Designing a nanobody against a bacterial HPt domain

How can the loops of a nanobody grip a surface built from helices, where greasy side chains lie among charged and polar ones? Covering nonpolar atoms is generally favorable, but a polar group that loses its water needs a new partner. The target here, a bacterial HPt domain-containing protein, poses this problem with leucines and valines set alongside glutamines, arginines and a glutamate.

Target sequence: MASLSSEPRITAPALDRPIDLVHLSRVAFGDRALEREVLGLFMRQSAIQLDRLKGARTAQTFGVAAHTLKGSALGIGAQHVAIIAAEAEALAGQHDTAEAFEVLARLEARVAESHLYISQLLAGGH

Starting nanobody: QVQLQESGGGLVQPGGSLRLSCAASGFTVRFASIGWFRQAPGKEREFVAASSGLAGTTNYADSVKGRFTISTDNAKNTVYLQMNSLNSGDTAVYYCAANLLGYEASPDEDYYDYWGQGTQVTVSS

In silico complex, binder last:
Amino acid sequence: MASLSSEPRITAPALDRPIDLVHLSRVAFGDRALEREVLGLFMRQSAIQLDRLKGARTAQTFGVAAHTLKGSALGIGAQHVAIIAAEAEALAGQHDTAEAFEVLARLEARVAESHLYISQLLAGGH
Amino acid sequence: QVQLQESGGGLVQPGGSLRLSCAASGFTVRFASIGWFRQAPGKEREFVAASSGLAGTTNYADSVKGRFTISTDNAKNTVYLQMNSLNSGDTAVYYCAANLLGYEASPDEDYYDYWGQGTQVTVSS
Repeated sequence: MASLSSEPRITAPALDRPIDLVHLSRVAFGDRALEREVLGLFMRQSAIQLDRLKGARTAQTFGVAAHTLKGSALGIGAQHVAIIAAEAEALAGQHDTAEAFEVLARLEARVAESHLYISQLLAGGH
Repeated sequence: QVQLQESGGGLVQPGGSLRLSCAASGFTVRFASIGWFRQAPGKEREFVAASSGLAGTTNYADSVKGRFTISTDNAKNTVYLQMNSLNSGDTAVYYCAANLLGYEASPDEDYYDYWGQGTQVTVSS
């Protein structure tokens, strides 16, 4: 179930954000302190995995890092990151190609987007 | 600082039980993948059990299925490994390991970024 349109569900505007805030609230049980903690964990984890992807010398290393980032992103509602991480995972056998470098550039942009959005949420204090 | 501290190891008779604890600090186990691994003298470290807080899943090595149970106390930020029906093949140093935001109860050591120092379990013959 990738689409949000088949059941009673979150409105379409939530899909334009780097983090699906309804999903985040669900993961954190509506607890603000837990929301802040999981957002911080994602910033740390996504940075680690992005560095591993950029430094990967084998299909195995690239694939594990992409897989890990995809899972973390899906888990907290970082849909933009999850989409591109899935593309990167599919390219693990081609990790040292122009196509892979292009996907990594797009992934880096989405991770940066999510980090900026998260920083704004954490600074807002609400 | 992320830290994992195992406890609860010791000497036990065959058929006995022990409960290991993995107390975490610097992150919440609620969103983590936590794995238990063990290493007997002269052998490679091997997977025992794992859980993913995000996915709500668990995974067990075939050699421990039905005898060991992984569980989590989010309030204490601690993961447990209940070990029943112990035999000499269970003698090892047991390690807990963490992926801070993990969507998989992975048996792969490379999935985990942080490791505890280990606790010794000895099943007397």

Every structure described here is a prediction, and every effect on binding is computed from those structures rather than measured. Residues are numbered sequentially along each chain, not by an antibody scheme. Each mutant carries one substitution and is compared with the template, meaning the best design so far. CDR1, CDR2 and CDR3 are the nanobody's three binding loops.

1. What happens when L becomes Y at position 101, in CDR3? Predicted binding is far weaker. The binder's L101 nestles among the target's L41, F42, Q45, S72 and I76, and its backbone hydrogen-bonds to S72. With tyrosine, no reliable bound arrangement emerges. A rigid ring tipped with a hydroxyl is probably too long for this largely nonpolar pocket. The starting design remains the template.

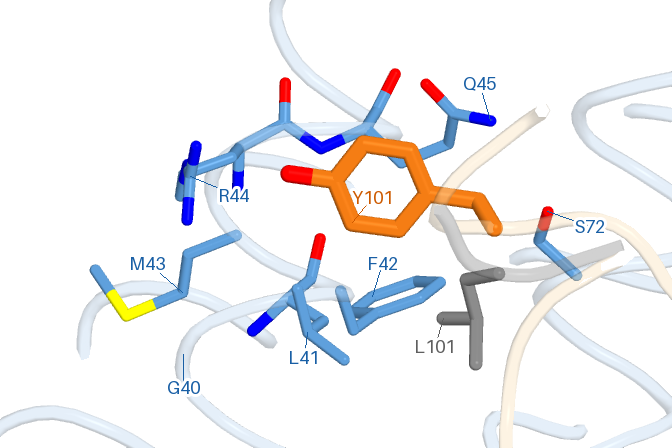
L to Y at position 101, overlaid on the template's pose near target L41, F42, Q45 and S72, with the old side chain gray, the new one orange and target residues blue. Only one of the repeated predictions is pictured each time, with dashes for its possible hydrogen bonds; the text follows the consensus of the predictions, so the two can differ.

2. How does T to S at position 28, in CDR1, affect the complex? Computed binding goes down. Threonine rests against the target's E37, whereas serine hydrogen-bonds to it through both backbone and side chain. Those bonds may be worth little on a glutamate that water can already satisfy, while the packing from threonine's methyl group is gone. Threonine stays.

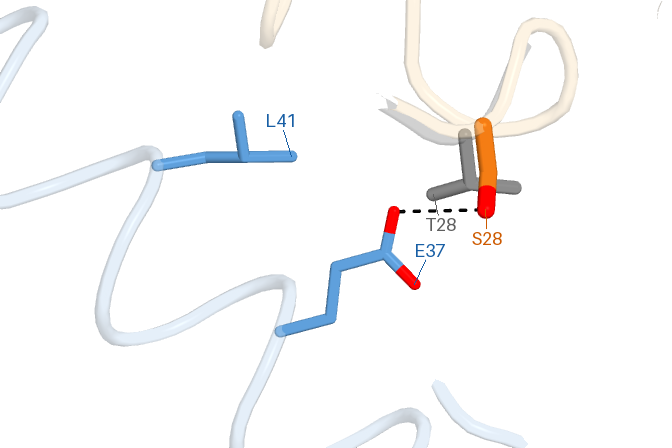
T to S at position 28, with target E37 and L41.

3. What does Y to W at position 111, in CDR3, do? This substitution is expected to reduce affinity. Tyrosine lies against the target's T68, and tryptophan reaches both T68 and H67. The added contact does not explain the decline, though the wider ring may sit less comfortably against the helix. The template keeps tyrosine.

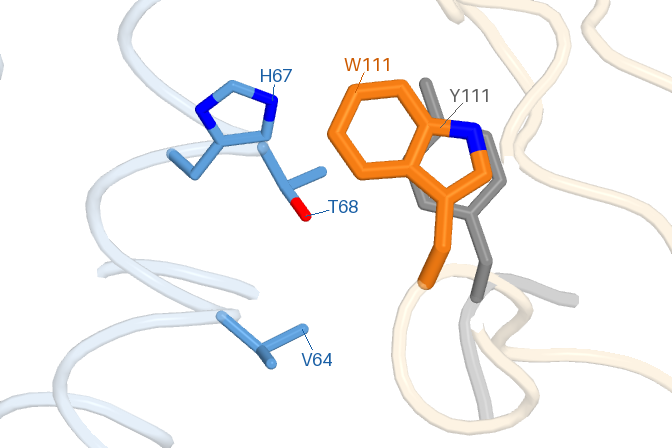
Y to W at position 111, with target V64, H67 and T68.

4. What follows from L to G at position 101? Predicted binding is weaker, so leucine is retained. Glycine preserves the backbone hydrogen bond to the target's S72 but leaves the pocket empty. CDR1 also adjusts: the binder's T28 gains a hydrogen bond to target E37 and its F31 leans on the same residue, while its R30 leaves target L34. An empty pocket seems to cost less than a tyrosine in it.

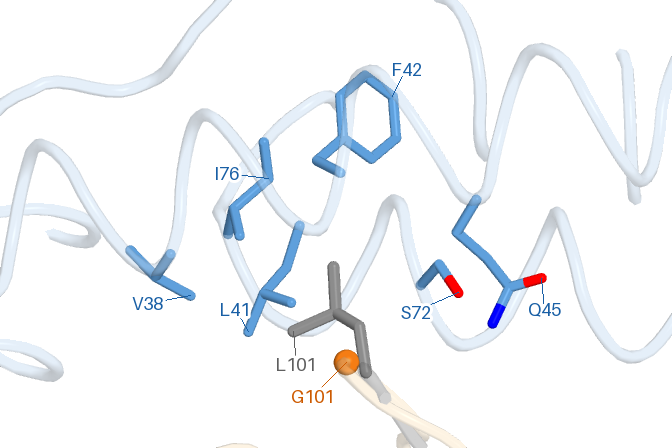
L to G at position 101, with target L41, F42, Q45, S72 and I76.

5. How does the mutant with F to N at position 31, in CDR1, fare? Computed binding drops sharply. The binder's F31 covers a greasy patch formed by the target's L34, V38 and L41, and with asparagine the complex cannot be placed with confidence. A small polar amide presumably covers little of this patch and finds no side chain there to hydrogen-bond with. The substitution is discarded.

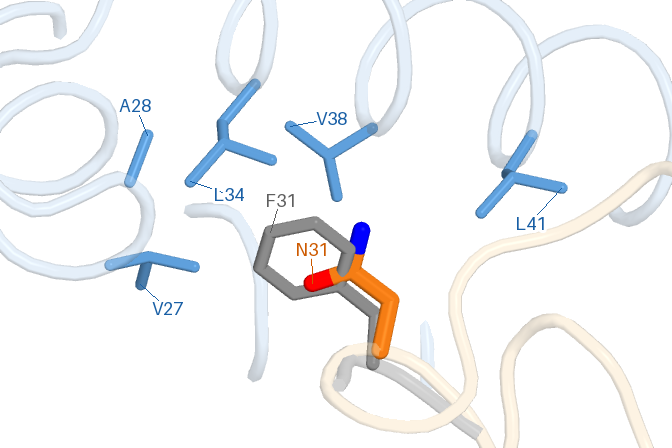
F to N at position 31, overlaid on the template's pose near target L34, V38 and L41.

6. What is the effect of L to R at position 101? It is expected to reduce affinity greatly, and the template is unchanged. No dependable binding geometry is found. Arginine would bring a long, charged side chain into the pocket by the target's L41 and F42, where no acidic residue is among leucine's partners. Together with tyrosine and glycine, this suggests that the pocket prefers a medium-sized nonpolar occupant.

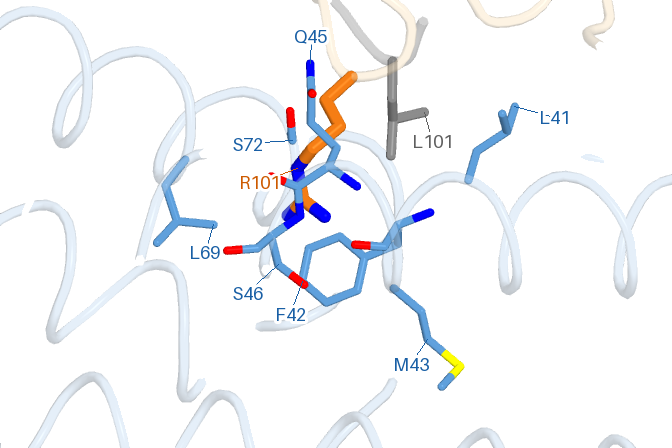
L to R at position 101, overlaid on the template's pose near target L41, F42, Q45 and S72.

7. What comes of E to D at position 104, in CDR3? Computed binding goes up. Both acids hydrogen-bond to the target's H67, but aspartate also packs against it. Being one methylene shorter, it may hold the loop closer and give up less freedom on forming the bond. This mutant becomes the template.

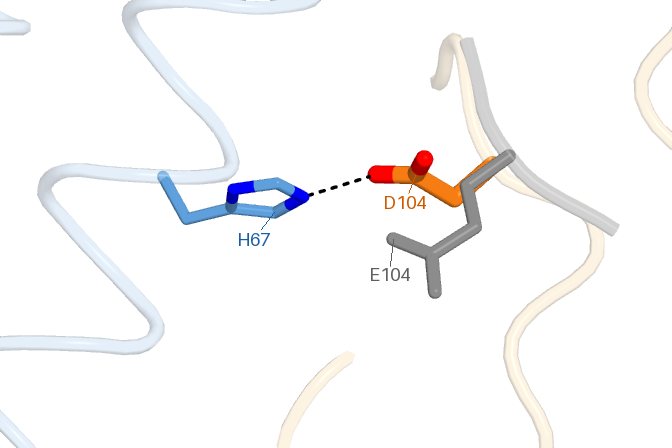
E to D at position 104, with target H67.

8. How does D to L at position 104 change things? Predicted binding is much weaker, and the mutant has no trustworthy docked structure. Leucine branches at the same point as aspartate but cannot accept a hydrogen bond from the target's H67. Polar chemistry therefore appears to matter more here than a similar shape. Aspartate stays.

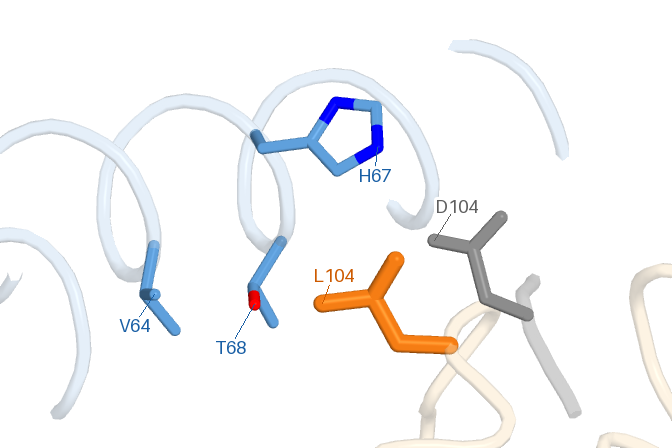
D to L at position 104, with target V64, H67 and T68.

9. What happens with D to E at position 110, in CDR3? The substitution is expected to enhance affinity substantially. Aspartate touches the target's V64 and makes a backbone hydrogen bond to R52. Glutamate gives up that bond, keeps V64, and adds packing on Q60 and a hydrogen bond to T61. Elsewhere, the backbone of the binder's L101 gains a bond to target Q45. The extra methylene probably brings new partners within reach, so the better acid length depends on the position. E110 joins D104 in the template.

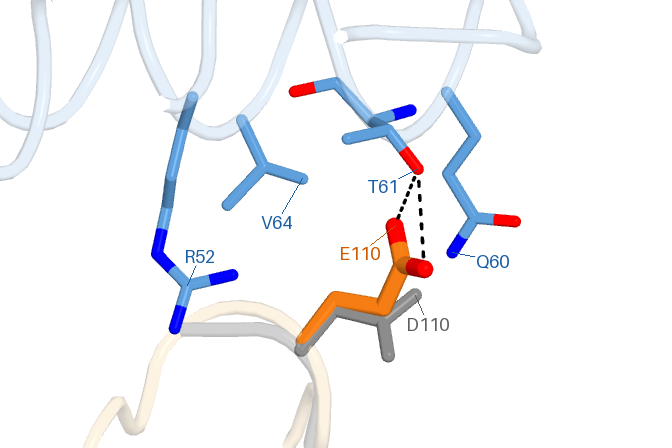
D to E at position 110, with target R52, Q60, T61 and V64.

10. What does Y to D at position 111 bring? Computed binding goes down. In the current template, tyrosine lies across the target's V64 and T68, while aspartate only grazes V64. The binder also loses the contacts of its L100 with target R44, its E110 with T61, and its Y114 with I48. Since tryptophan also falls short, tyrosine's size may be what seats this loop well, and it is kept.

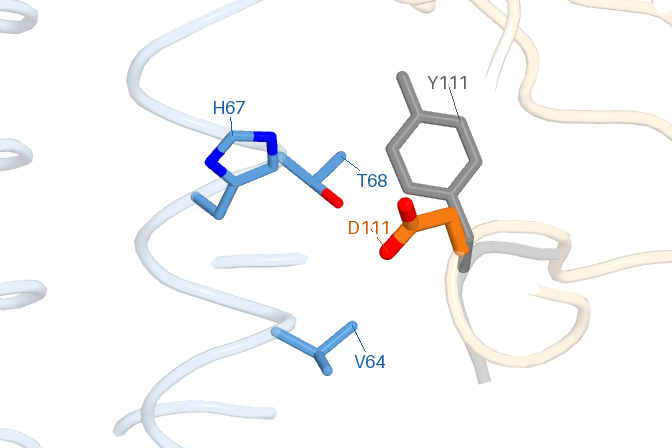
Y to D at position 111, with target V64, H67 and T68.

11. How does Y to A at position 103, in CDR3, turn out? Predicted binding is stronger. Tyrosine contacts the target's G71 and G75, and alanine only G71, so the contacts alone do not account for the gain. Glycines leave the helix backbone exposed, and a methyl group may settle against it more easily than a large ring. A103 is carried forward with D104 and E110.

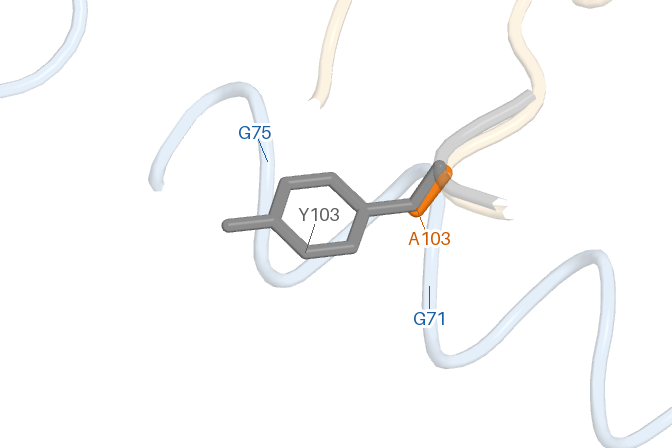
Y to A at position 103, with target G71 and G75.

12. What results from D to E at position 113, in CDR3? Affinity is expected to fall. Aspartate hydrogen-bonds to the target's Q49 and forms a salt bridge with R52, whereas glutamate pairs with R44 instead. The binder's Y114 moves off target I48 to hydrogen-bond with R44, and its G26 loses a backbone bond to that arginine. Its D104 picks up packing on target H67. The longer acid seems to disturb a better network than it builds, and D113 remains.

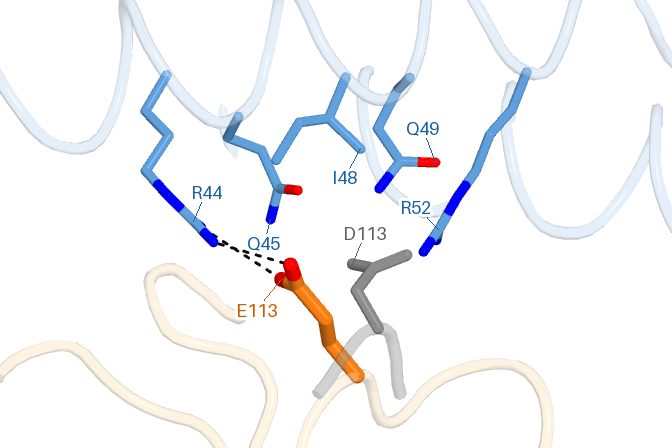
D to E at position 113, with target R44, I48, Q49 and R52.

13. What is the outcome of F to N at position 27, in CDR1? Computed binding goes down steeply. Phenylalanine only brushes the target's L41 and R44, and asparagine packs on E37. Although the binder's D104 gains packing on target H67, its G26 and L101 lose backbone bonds to target R44 and Q45, and its F31 loses L34. These scattered losses suggest that F27 supports the shape of CDR1, which would explain why so light a contact matters. The template keeps it.

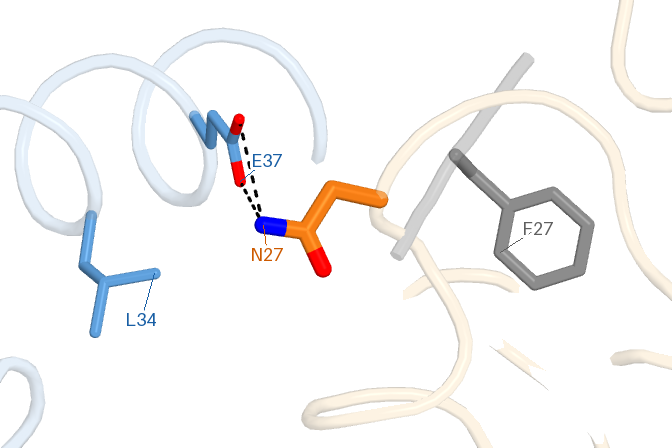
F to N at position 27, with the old binder overlaid on the new pose near target L34 and E37.

14. What does Y to W at position 114, in CDR3, do? Predicted binding is about the same. Tyrosine packs against the target's I48, and tryptophan makes only glancing contact with it. The larger ring offers no evident advantage, so tyrosine stays.

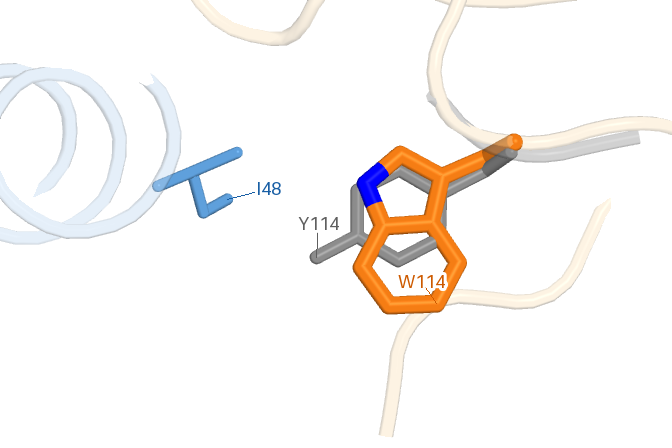
Y to W at position 114, with target I48.

15. How does D to S at position 108, in CDR3, compare? Computed binding hardly moves. Aspartate just skims the target's Q60 and V64, and serine has no lasting contact. This position probably faces mostly water, which suits either residue. The template keeps aspartate.

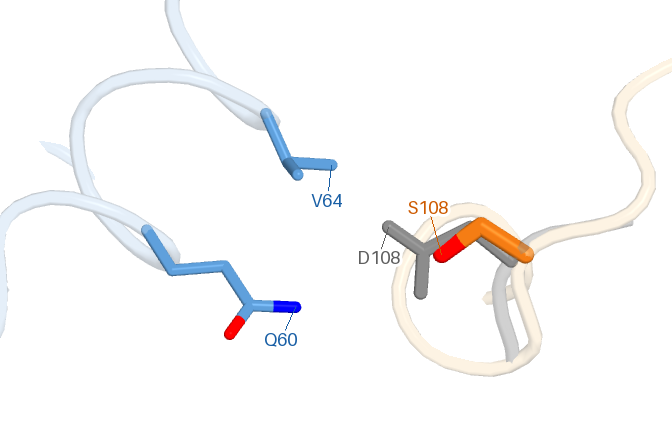
D to S at position 108, with target Q60 and V64.

16. What follows from D to G at position 104? Predicted binding is weaker. Aspartate hydrogen-bonds to the target's H67, while glycine makes no persistent contact and may loosen the loop. The penalty is smaller than with leucine, perhaps because glycine removes the bond without putting greasy bulk in its place. D104 is retained.

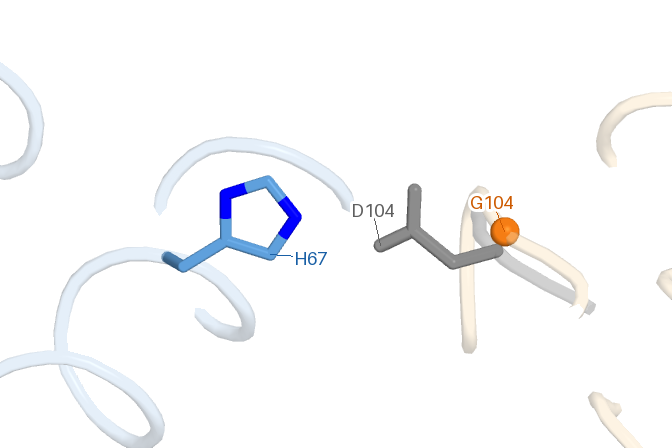
D to G at position 104, with target H67.

The best design overall carries three substitutions, all in CDR3: Y to A at position 103, E to D at position 104, and D to E at position 110. Its predicted binding is far stronger than that of the starting nanobody, and its interface is modelled with confidence.

Final nanobody: QVQLQESGGGLVQPGGSLRLSCAASGFTVRFASIGWFRQAPGKEREFVAASSGLAGTTNYADSVKGRFTISTDNAKNTVYLQMNSLNSGDTAVYYCAANLLGADASPDEEYYDYWGQGTQVTVSS

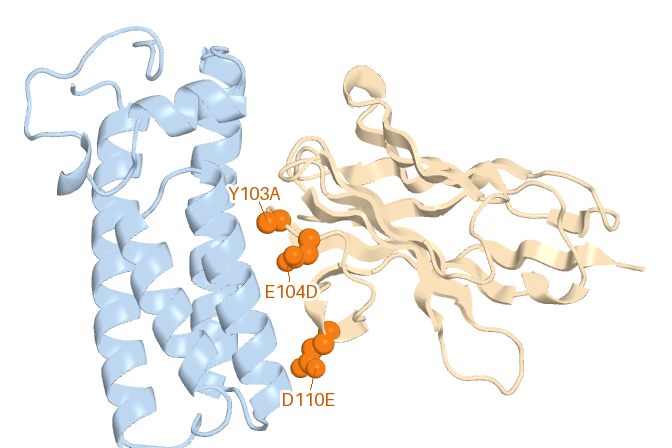
The whole final complex, with the target pale blue, the binder pale orange and the side chains that differ from the start as orange spheres.

What does this target want from a binder? The predictions favor two nonpolar anchors: leucine at binder position 101, in the pocket by the target's L41, F42, Q45 and S72, and phenylalanine at 31, over the target's V27, L34, V38 and L41. Around them they favor acids of the proper length: aspartate at 104 for target H67, glutamate at 110 for Q60 and T61, and aspartate at 113 for Q49 and R52. They also prefer a small alanine at 103 against target G71, tyrosine at 111 by V64, threonine at 28 by E37, and phenylalanine at 27, probably as loop support. Positions 108 and 114 tolerate the one alternative tried at each.

The predictions argue against bulk, charge or an empty pocket at 101, a small polar residue at 27 or 31, losing the acid at 104, lengthening the one at 113, and either a larger ring or a short acid at 111. Above all, they favor a side chain that fits its spot over one that merely adds contacts.